# Designing a minibinder for an Adineta ricciae F-box protein

The target was an F-box domain-containing protein from Adineta ricciae, and the sequence used may represent a single domain of it. Its binding site was made up of loops bearing aromatic, polar and charged side chains. All structures and binding outcomes described here came from computation, not from measurement.

Target sequence: MHTFSTLPVELVYRIMDHQNEQTLFCSMQNISRRLNKILNTYERYRTLTTLNLNSNRIGAEGAQHLADALRTNTTLTTLDLSWNGIGAEGAQHLADALRTNTTLTTLYLNGNRIGAEGAEHIADALRTNTTLTTLNLHSNSIGAEGAQHLADALRTNTTLTTLSLYWNGIGEKGAEHIADSMRTNTILTTLSLDWNEIGDEGAQLIADALRRNVSVNMV

Starting minibinder, 66 residues: MLRIVDLKKVIRDGEQVYEFTFRNDDTGSEVKYYLKHSEIRKLRKEGKPKDSDEFFEQLAKIVEEQ

In silico complex, binder last:
């Protein structure tokens, strides 16, 4: 049996022709220096800028594999992992990768049961990541505590322009933390907070904190 | 059993609504179900879900019965 390290490049390309995008991204990187060089010349890999894995039951383990690939990948700009059962553990893995990845600009994590713990990990990554501009976290049971962590990160993050948090049970207390962050954040232009039970007082706190034109949905 | 696989805001007939996509994993078929804000509020008041996940489960059952 031949290994990738000994096959002619043309045969390696034929093998890659039969692999889906997830396999090219996750499984074929970092096997060997030679394979990495071949993969970087392979047209489908070189042009892989968007990976949509919505609703594929990826789980925390699959998220770990994707995170490992993200640490070294320089071609992907958009990753959709929505509705994959990733959980707080999977969110931690992805957050760790975001600390070093410099090319991903758009990440969808909707509907993954990330929770407050997962939101904390993502918030920690946002303190140092300077390339992500769009983050969608709706329907993740983030809660007031998770909203506090994300709000604290927004005080220092200078690159995220779009944050979707609808359907997260943020509450009035979480809205207070978000309002505080909006007093100092000058970068965010779109914030979706609908269906978070923020109440009239929470909505008023956010409205009072806005000093610039930000598109906010709070209903 | 239906599983939620997508949720987004869309415009229908000039009005913003929420599009819920459910998948039947046994058949692979998908069903889109559309709710206005007022309809969601009514369903949540009636079903009293403890969180969003419970609401999505309640909604999935409603969609299955149709």
């Amino acid at each position: 049996m031949h290994t990738f390290s000994t096959l002619p490049v043309e045969l390696v390309y034929r093998i890659m022709d039969h692999q889906n995008e997830q396999t090219l991204f996750c499984s074929m990187q970092n096997i060997s220096r030679r394979l990495n060089k071949i993969l970087n010349t392979y047209e489908r890999y070189r042009t892989l800028t968007t990976l949509n894995l919505n609703s594929n039951r990826i789980g925390a383990e699959g998220a770990q594999h994707l995170a490992d690939a993200l640490r070294t990948n320089t071609t992907l700009t958009t990753l959709d992992l929505s509705w994959n059962g990733i959980g707080a553990e999977g969110a931690q893995h992805l957050a760790d990768a975001l600390r070093t990845n410099t090319t991903l600009t758009t990440l969808y994590l909707n509907g993954n049961r990330i929770g407050a713990e997962g939101a904390e990990h993502i918030a920690d990554a946002l303190r140092t990541n300077t390339t992500l501009t769009t983050l969608n976290l709706h329907s993740n049971s983030i809660g007031a505590e998770g909203a506090q962590h994300l709000a604290d990160a927004l005080r220092t993050n200078t690159t995220l322009t779009t944050l979707s948090l609808y359907w997260n049970g943020i509450g009035e207390k979480g809205a207070e933390h978000i309002a505080d962050s909006m007093r100092t954040n000058t970068i965010l232009t779109t914030l979706s907070l609908d269906w978070n039970e923020i109440g009239d007082e929470g909505a008023q706190l956010i409205a009072d904190a806005l000093r610039r034109n930000v598109s906010v949905n709070m209903v | 059993m239906l599983r939620i696989v997508d949720l987004k805001k869309v415009i229908r007939d000039g009005e913003q609504v929420y599009e819920f996509t459910f998948r039947n994993d046994d058949t692979g078929s998908e069903v889109k179900y559309y709710l206005k804000h007022s309809e969601i509020r009514k369903l949540r008041k009636e079903g009293k879900p403890k969180d969003s996940d419970e609401f999505f489960e309640q909604l999935a059952k409603i969609v299955e019965e149709q």

The target's loops presented N54, S55, R57 and W83 toward one end of the site, R113, H138, S139, S141, Y166 and W167 across the middle, and D194, W195, E197 and V219 toward the other end. The binder met them with two strands, a loop and two helices. A script chose the swaps, and each variant was built on and compared with the current lead, initially the starting design.

## Charged residues on the helices

The first variant carried D to Q at position 53, and predicted binding held. In the binder's second helix, D53 had only grazed the target's R113 and S141, and the neutral glutamine made no lasting contact. There had apparently been little to lose, and the starting design remained the lead.

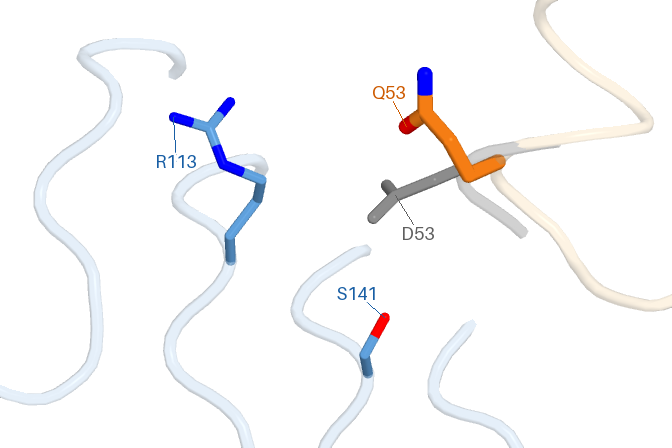
D to Q at position 53 near the target's R113 and S141, with the old side chain in gray, the new one in orange and target residues in blue. In every panel, a dashed line is a polar contact in that particular model; the text goes by what most predictions agree on, which may be fewer bonds.

Introduced into the current lead, R to G at position 44 produced a large loss in predicted binding. This arginine in the first helix had lain against the target's W195 and formed a salt bridge with its E197. The variant could not be placed reliably on the target. Glycine offers neither interaction and also tends to destabilize helices, so both the interface and the fold may have suffered. R44 was kept.

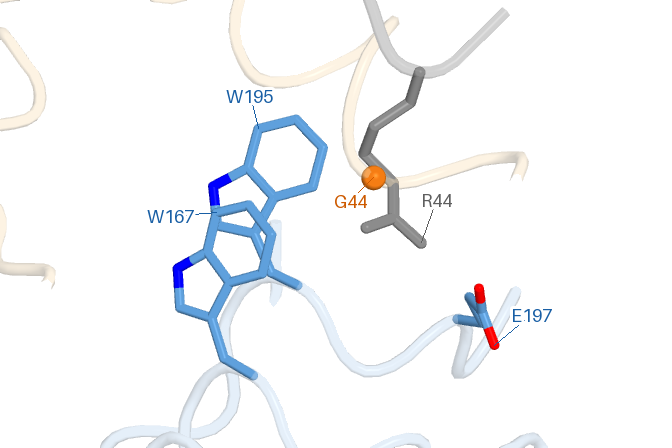
R to G at position 44, overlaid on the earlier design's pose, with the target's W167, W195 and E197.

## The strands and the aromatic loops

When I to L at position 4, L to F at position 7 and F to M at position 56 were introduced together, the modelled complex was weaker. In the first strand, I4 had rested on the target's W83, while L7 had touched its H138 and W167 and made a backbone hydrogen bond to H138. F56, in the second helix, had covered the target's W83, S139 and W167. All three replacements were hydrophobic, yet the variant's position on the target was uncertain, suggesting that shape mattered too. No single swap could be blamed, and none was kept.

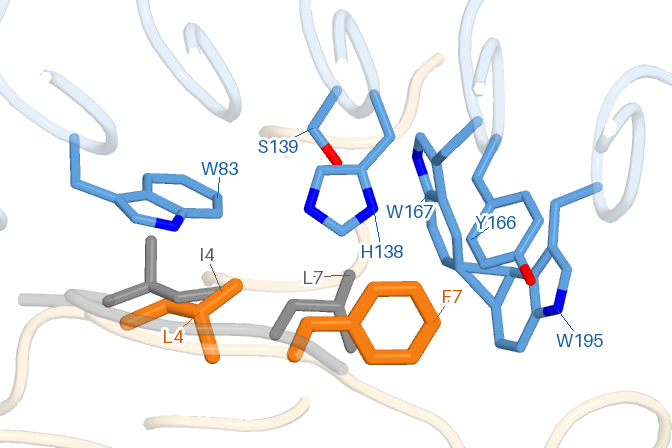
L to F at position 7 and I to L at position 4, with the target's W83, H138, S139, Y166, W167 and W195.

With Y to W at position 18, the binder was predicted to bind better. The tyrosine, in the second strand, had hydrogen bonded to the target's D194 and W195 and leaned on W195. Tryptophan gave up those bonds and spread across the target's Y166, W167 and D194. The binder's F20 also reached the target's W167, while L7 lost touch with H138 and made a backbone hydrogen bond to Y166. A broad ring system probably suited this aromatic patch better than a hydroxyl did. This variant became the current lead.

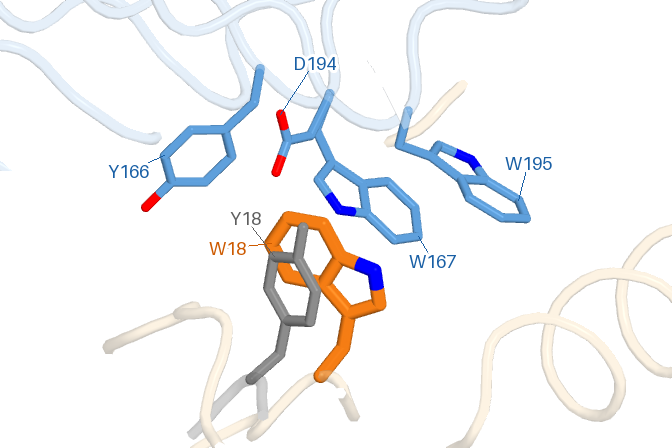
Y to W at position 18, with the target's Y166, W167, D194 and W195.

The next swap was V to I at position 5, and computed binding stayed about level. Both first-strand residues sat against the target's S55 and made a backbone hydrogen bond to its W83, and isoleucine added one to S55. The two side chains share a beta-branched shape that suits strands, which may explain the tolerance. The lead kept valine.

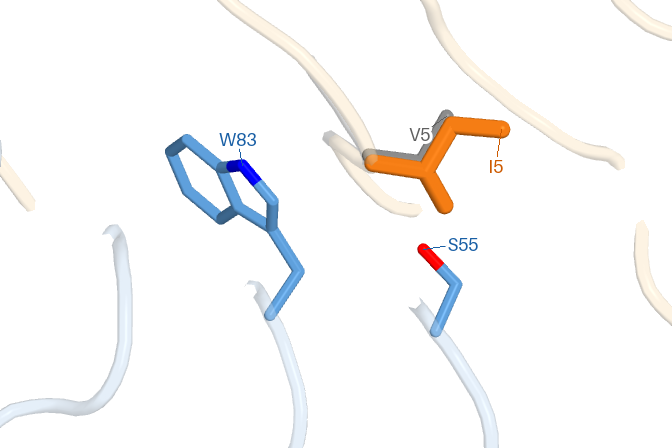
V to I at position 5, with the target's S55 and W83.

## The first helix and the surface around W167 and W195

Added to the current lead, L to F at position 2, R to K at position 12 and H to N at position 37 produced a predicted gain in binding. Positions 2 and 12 had no persistent target contact before or after. In the first helix, H37 had lain against the target's W195, and asparagine preserved that contact while adding a hydrogen bond to it. The binder's R41 also settled onto W195. Position 37 was the most plausible source of the gain, but it was not tested alone. All three swaps were carried forward.

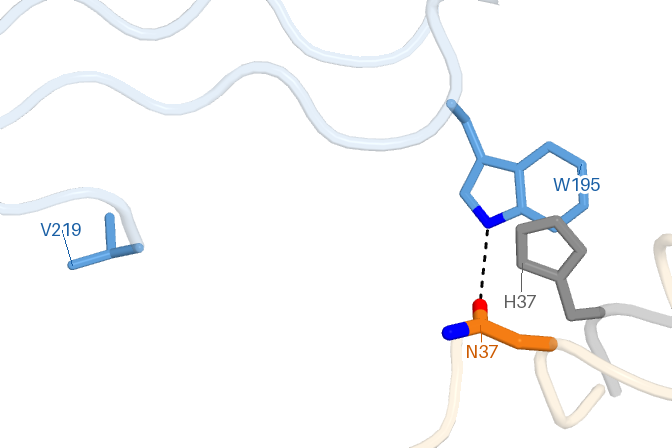
H to N at position 37, with the target's W195 and V219.

When L to G at position 7, F to K at position 20 and F to M at position 55 were combined, the predicted complex was far weaker. The binder's L7 had lain across the target's H138, Y166 and W167, while its F55 rested on W167 and its F20 brushed the same residue. No dependable binding arrangement emerged. Stripping hydrophobic cover from the target's W167 was a likely cause, although the separate effects were unknown. The lead was unchanged.

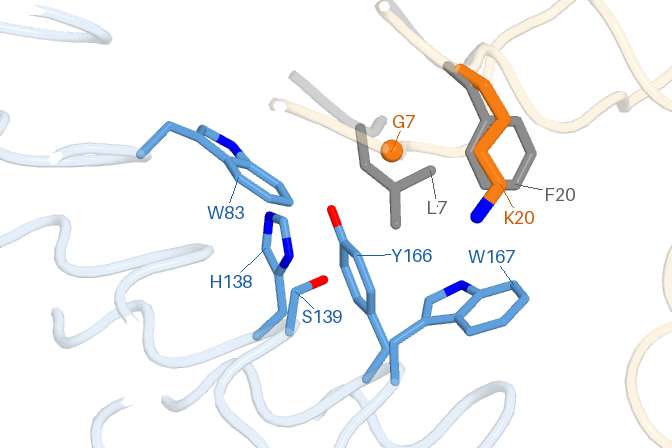
L to G at position 7 and F to K at position 20, overlaid on the earlier design's pose, with the target's W83, H138, S139, Y166 and W167.

With I to M at position 40, the binder was expected to bind much worse. Both residues reached from the first helix to the target's W167 and W195, so the contacts did not explain the loss. Compact, branched isoleucine may have fitted the two rings more snugly than flexible methionine. I40 stayed.

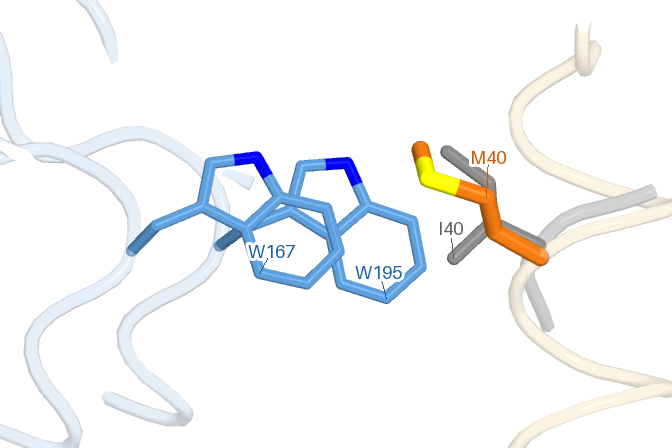
I to M at position 40, with the target's W167 and W195.

Another variant combined F to P at position 20, R to Y at position 23 and I to Q at position 40, and predicted binding worsened sharply. The second-strand residues F20 and R23 had made only light contact, with the target's W167 and S55 respectively, whereas I40 had bridged its W167 and W195. The variant had no well-defined place on the target. Proline could have disrupted the strand, and glutamine put a polar group where even methionine had fared poorly. These effects could not be separated, and the swaps were dropped.

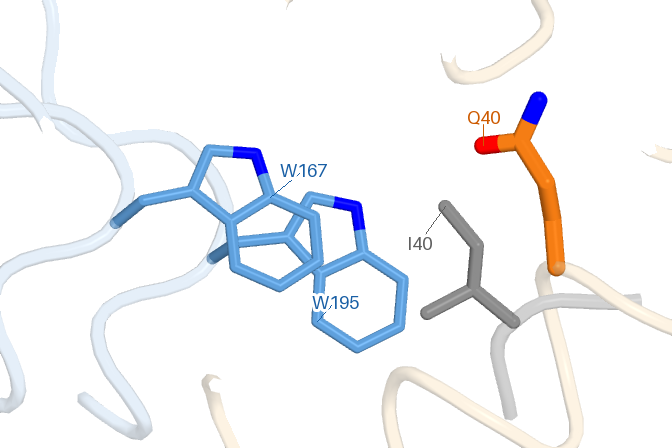
I to Q at position 40, overlaid on the earlier design's pose, with the target's W167 and W195.

## The strand edge and the flanking helices

Placed in the current lead, V to Y at position 5 produced a large drop in computed binding. Tyrosine retained valine's packing and backbone hydrogen bond with the target's S55, and added a backbone bond to its W83. Elsewhere, the binder's F56 lost the target's S139, and the binder's R3 moved away from the like-charged R57. The bulky ring may have shifted how the binder sat. Valine was retained.

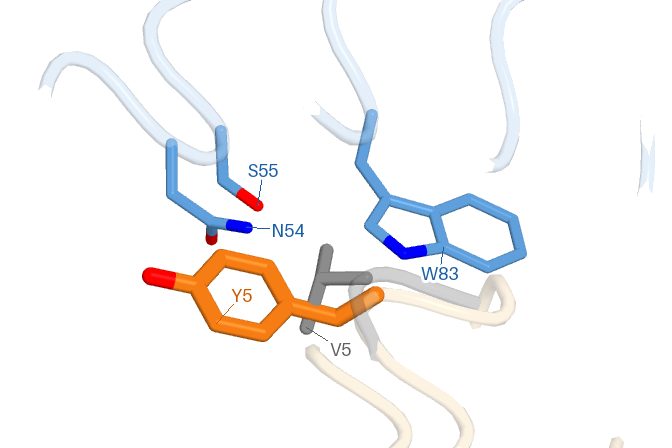
V to Y at position 5, with the target's N54, S55 and W83.

When S to N at position 52 was introduced, the modelled complex was tighter. In the current lead, this second-helix serine had simply rested against the target's W167. Asparagine did the same and also hydrogen bonded to the backbone of W167. Serine had made such a bond in the starting design, so the longer amide probably just reached it more readily. This variant became the current lead.

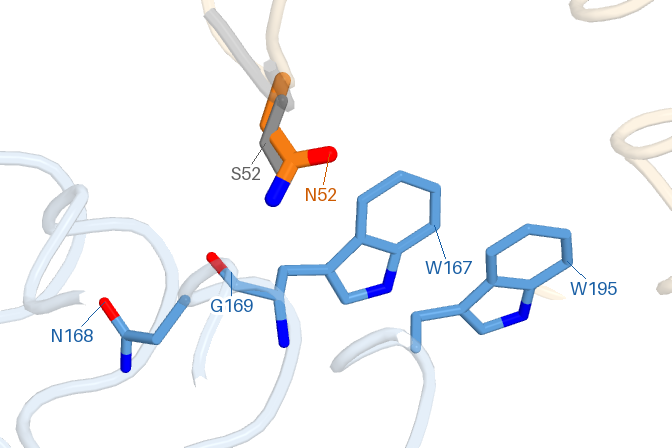
S to N at position 52, with the target's W167, N168, G169 and W195.

With N to F at position 37, the binder was predicted to bind worse. Phenylalanine touched the target's W195 and V219 but could not make asparagine's hydrogen bond to W195. The binder's W18 and R41 both lost contact with W195, and the backbone bond from its V5 moved from the target's S55 to W83. The extra hydrophobic contact apparently did not make up for these changes, so N37 stayed.

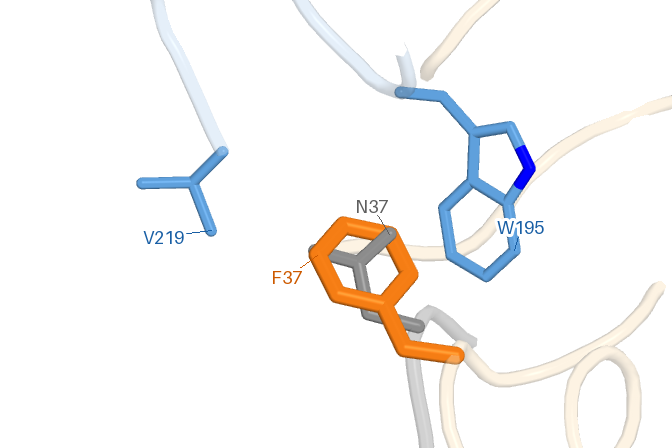
N to F at position 37, with the target's W195 and V219.

## The strands from R57 to D194

Position 5 was also changed from V to F, and predicted binding fell steeply. Phenylalanine kept both the packing and the backbone hydrogen bond at the target's S55, although the binder's L7 lost its backbone bond to the target's Y166. Together with the tyrosine and isoleucine variants, this suggested that an aromatic ring fitted poorly here, with or without a hydroxyl. The swap was not kept.

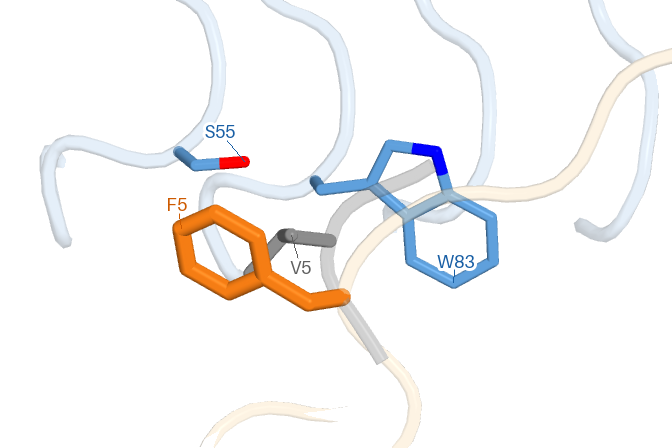
V to F at position 5, with the target's S55 and W83.

Introduced together, R to F at position 3, L to F at position 7 and D to E at position 25 produced a large predicted loss in binding. The binder's R3 had lain against the target's R57 despite their like charges, and F3 merely skimmed the target's S55. In the binder's loop, E25 preserved the salt bridge to R57. F7 touched the target's W83, H138, S139 and W167 but lacked leucine's backbone bonds to H138 and Y166. The backbone bonding of the binder's V5 shifted from the target's S55 to N54 and W83, and its K9 gained contact with Y166. A displaced first strand may have outweighed the added packing, though no swap was isolated. The lead stood.

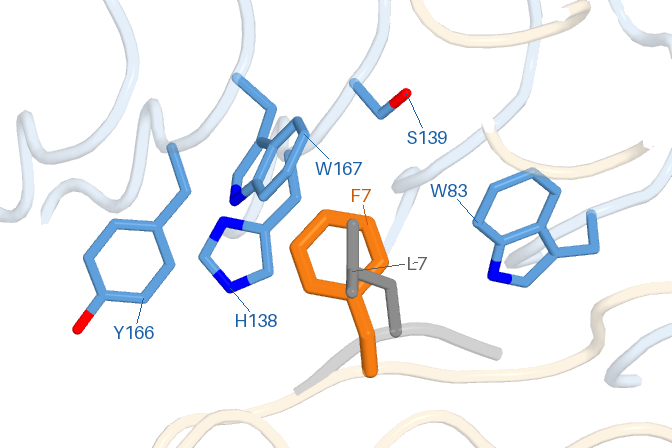
L to F at position 7, with the target's W83, H138, S139, Y166 and W167.

When K to V at position 8, Q to Y at position 16 and W to V at position 18 were introduced, the computed complex was much weaker. Position 8 lost a faint contact with the target's Y166, and position 16 had no steady contact in either form. W18 had spanned the target's Y166, W167, D194 and W195, whereas valine scarcely reached Y166. The binder's F20 also left W167, and its L7 traded a backbone bond to Y166 for packing. Loss of the large ring was the likeliest explanation, consistent with the earlier single swap at position 18. None of the three was kept.

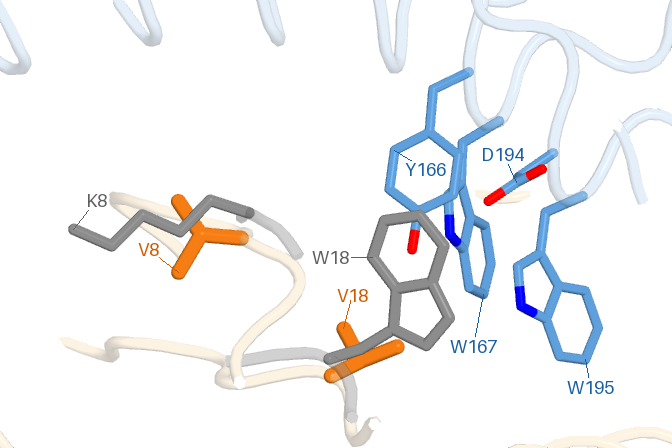
W to V at position 18 and K to V at position 8, with the target's Y166, W167, D194 and W195.

With L to A at position 7, the binder was expected to bind far worse. Alanine kept the backbone hydrogen bond to the target's H138 but lost the one to Y166, along with the packing on W167. The binder's K9 gained contact with Y166, while its W18 lost the target's D194. A methyl group was probably too short to fill the space beside W167, and L7 was retained.

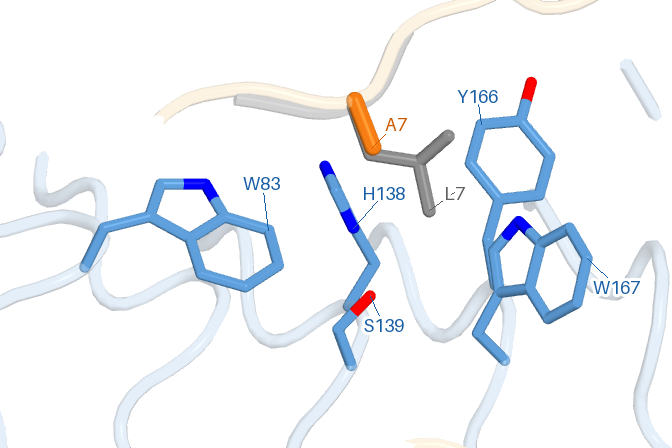
L to A at position 7, with the target's W83, H138, S139, Y166 and W167.

## The resulting design

The best design overall was the lead established by S to N at position 52. It also carried L to F at position 2, R to K at position 12, Y to W at position 18 and H to N at position 37. Its interface was modelled with confidence, and its predicted binding was far better than that of the starting design.

Final sequence: MFRIVDLKKVIKDGEQVWEFTFRNDDTGSEVKYYLKNSEIRKLRKEGKPKDNDEFFEQLAKIVEEQ

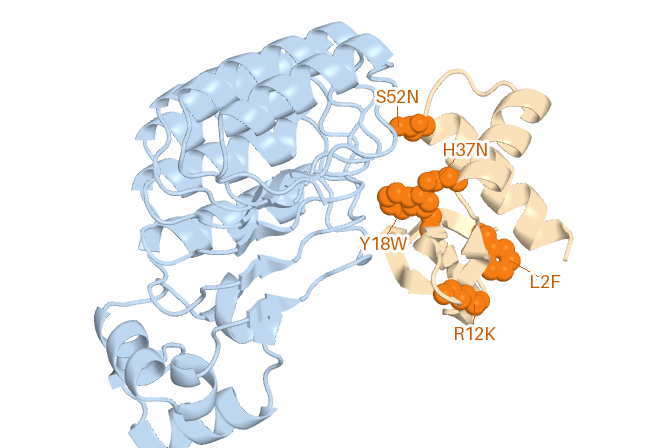
The whole final complex, with the target in pale blue, the binder in pale orange and the side chains that differ from the start as orange spheres.

## What the predictions favored

The predictions favored close-fitting cover for the target's W167 and W195. On the binder, that meant a large aromatic at position 18, preferably tryptophan, with leucine at 7 and isoleucine at 40. Phenylalanines at 20, 55 and 56 completed the cover of W167, and I4 lay on the target's W83, although these were changed only in combinations.

Around that patch, the models favored asparagine at binder positions 52 and 37, hydrogen bonded to the target's W167 backbone and W195 respectively, with cleaner evidence for 52. They also favored keeping R44 against W195, and valine or isoleucine at position 5 beside the target's S55. The binder's K9, D25 and D53 formed salt bridges with the target's D194, R57 and R113 in the final model, but the first two charges were never removed and the third had seemed dispensable in the starting design.

The swaps to avoid, by these predictions, were aromatics at binder position 5, phenylalanine at 37, alanine at 7, methionine at 40 and glycine at 44. Combinations that put phenylalanine or glycine at 7, valine at 18, lysine or proline at 20, or glutamine at 40 were also disfavored. Added bulk appeared to help only where it fitted the target's loops.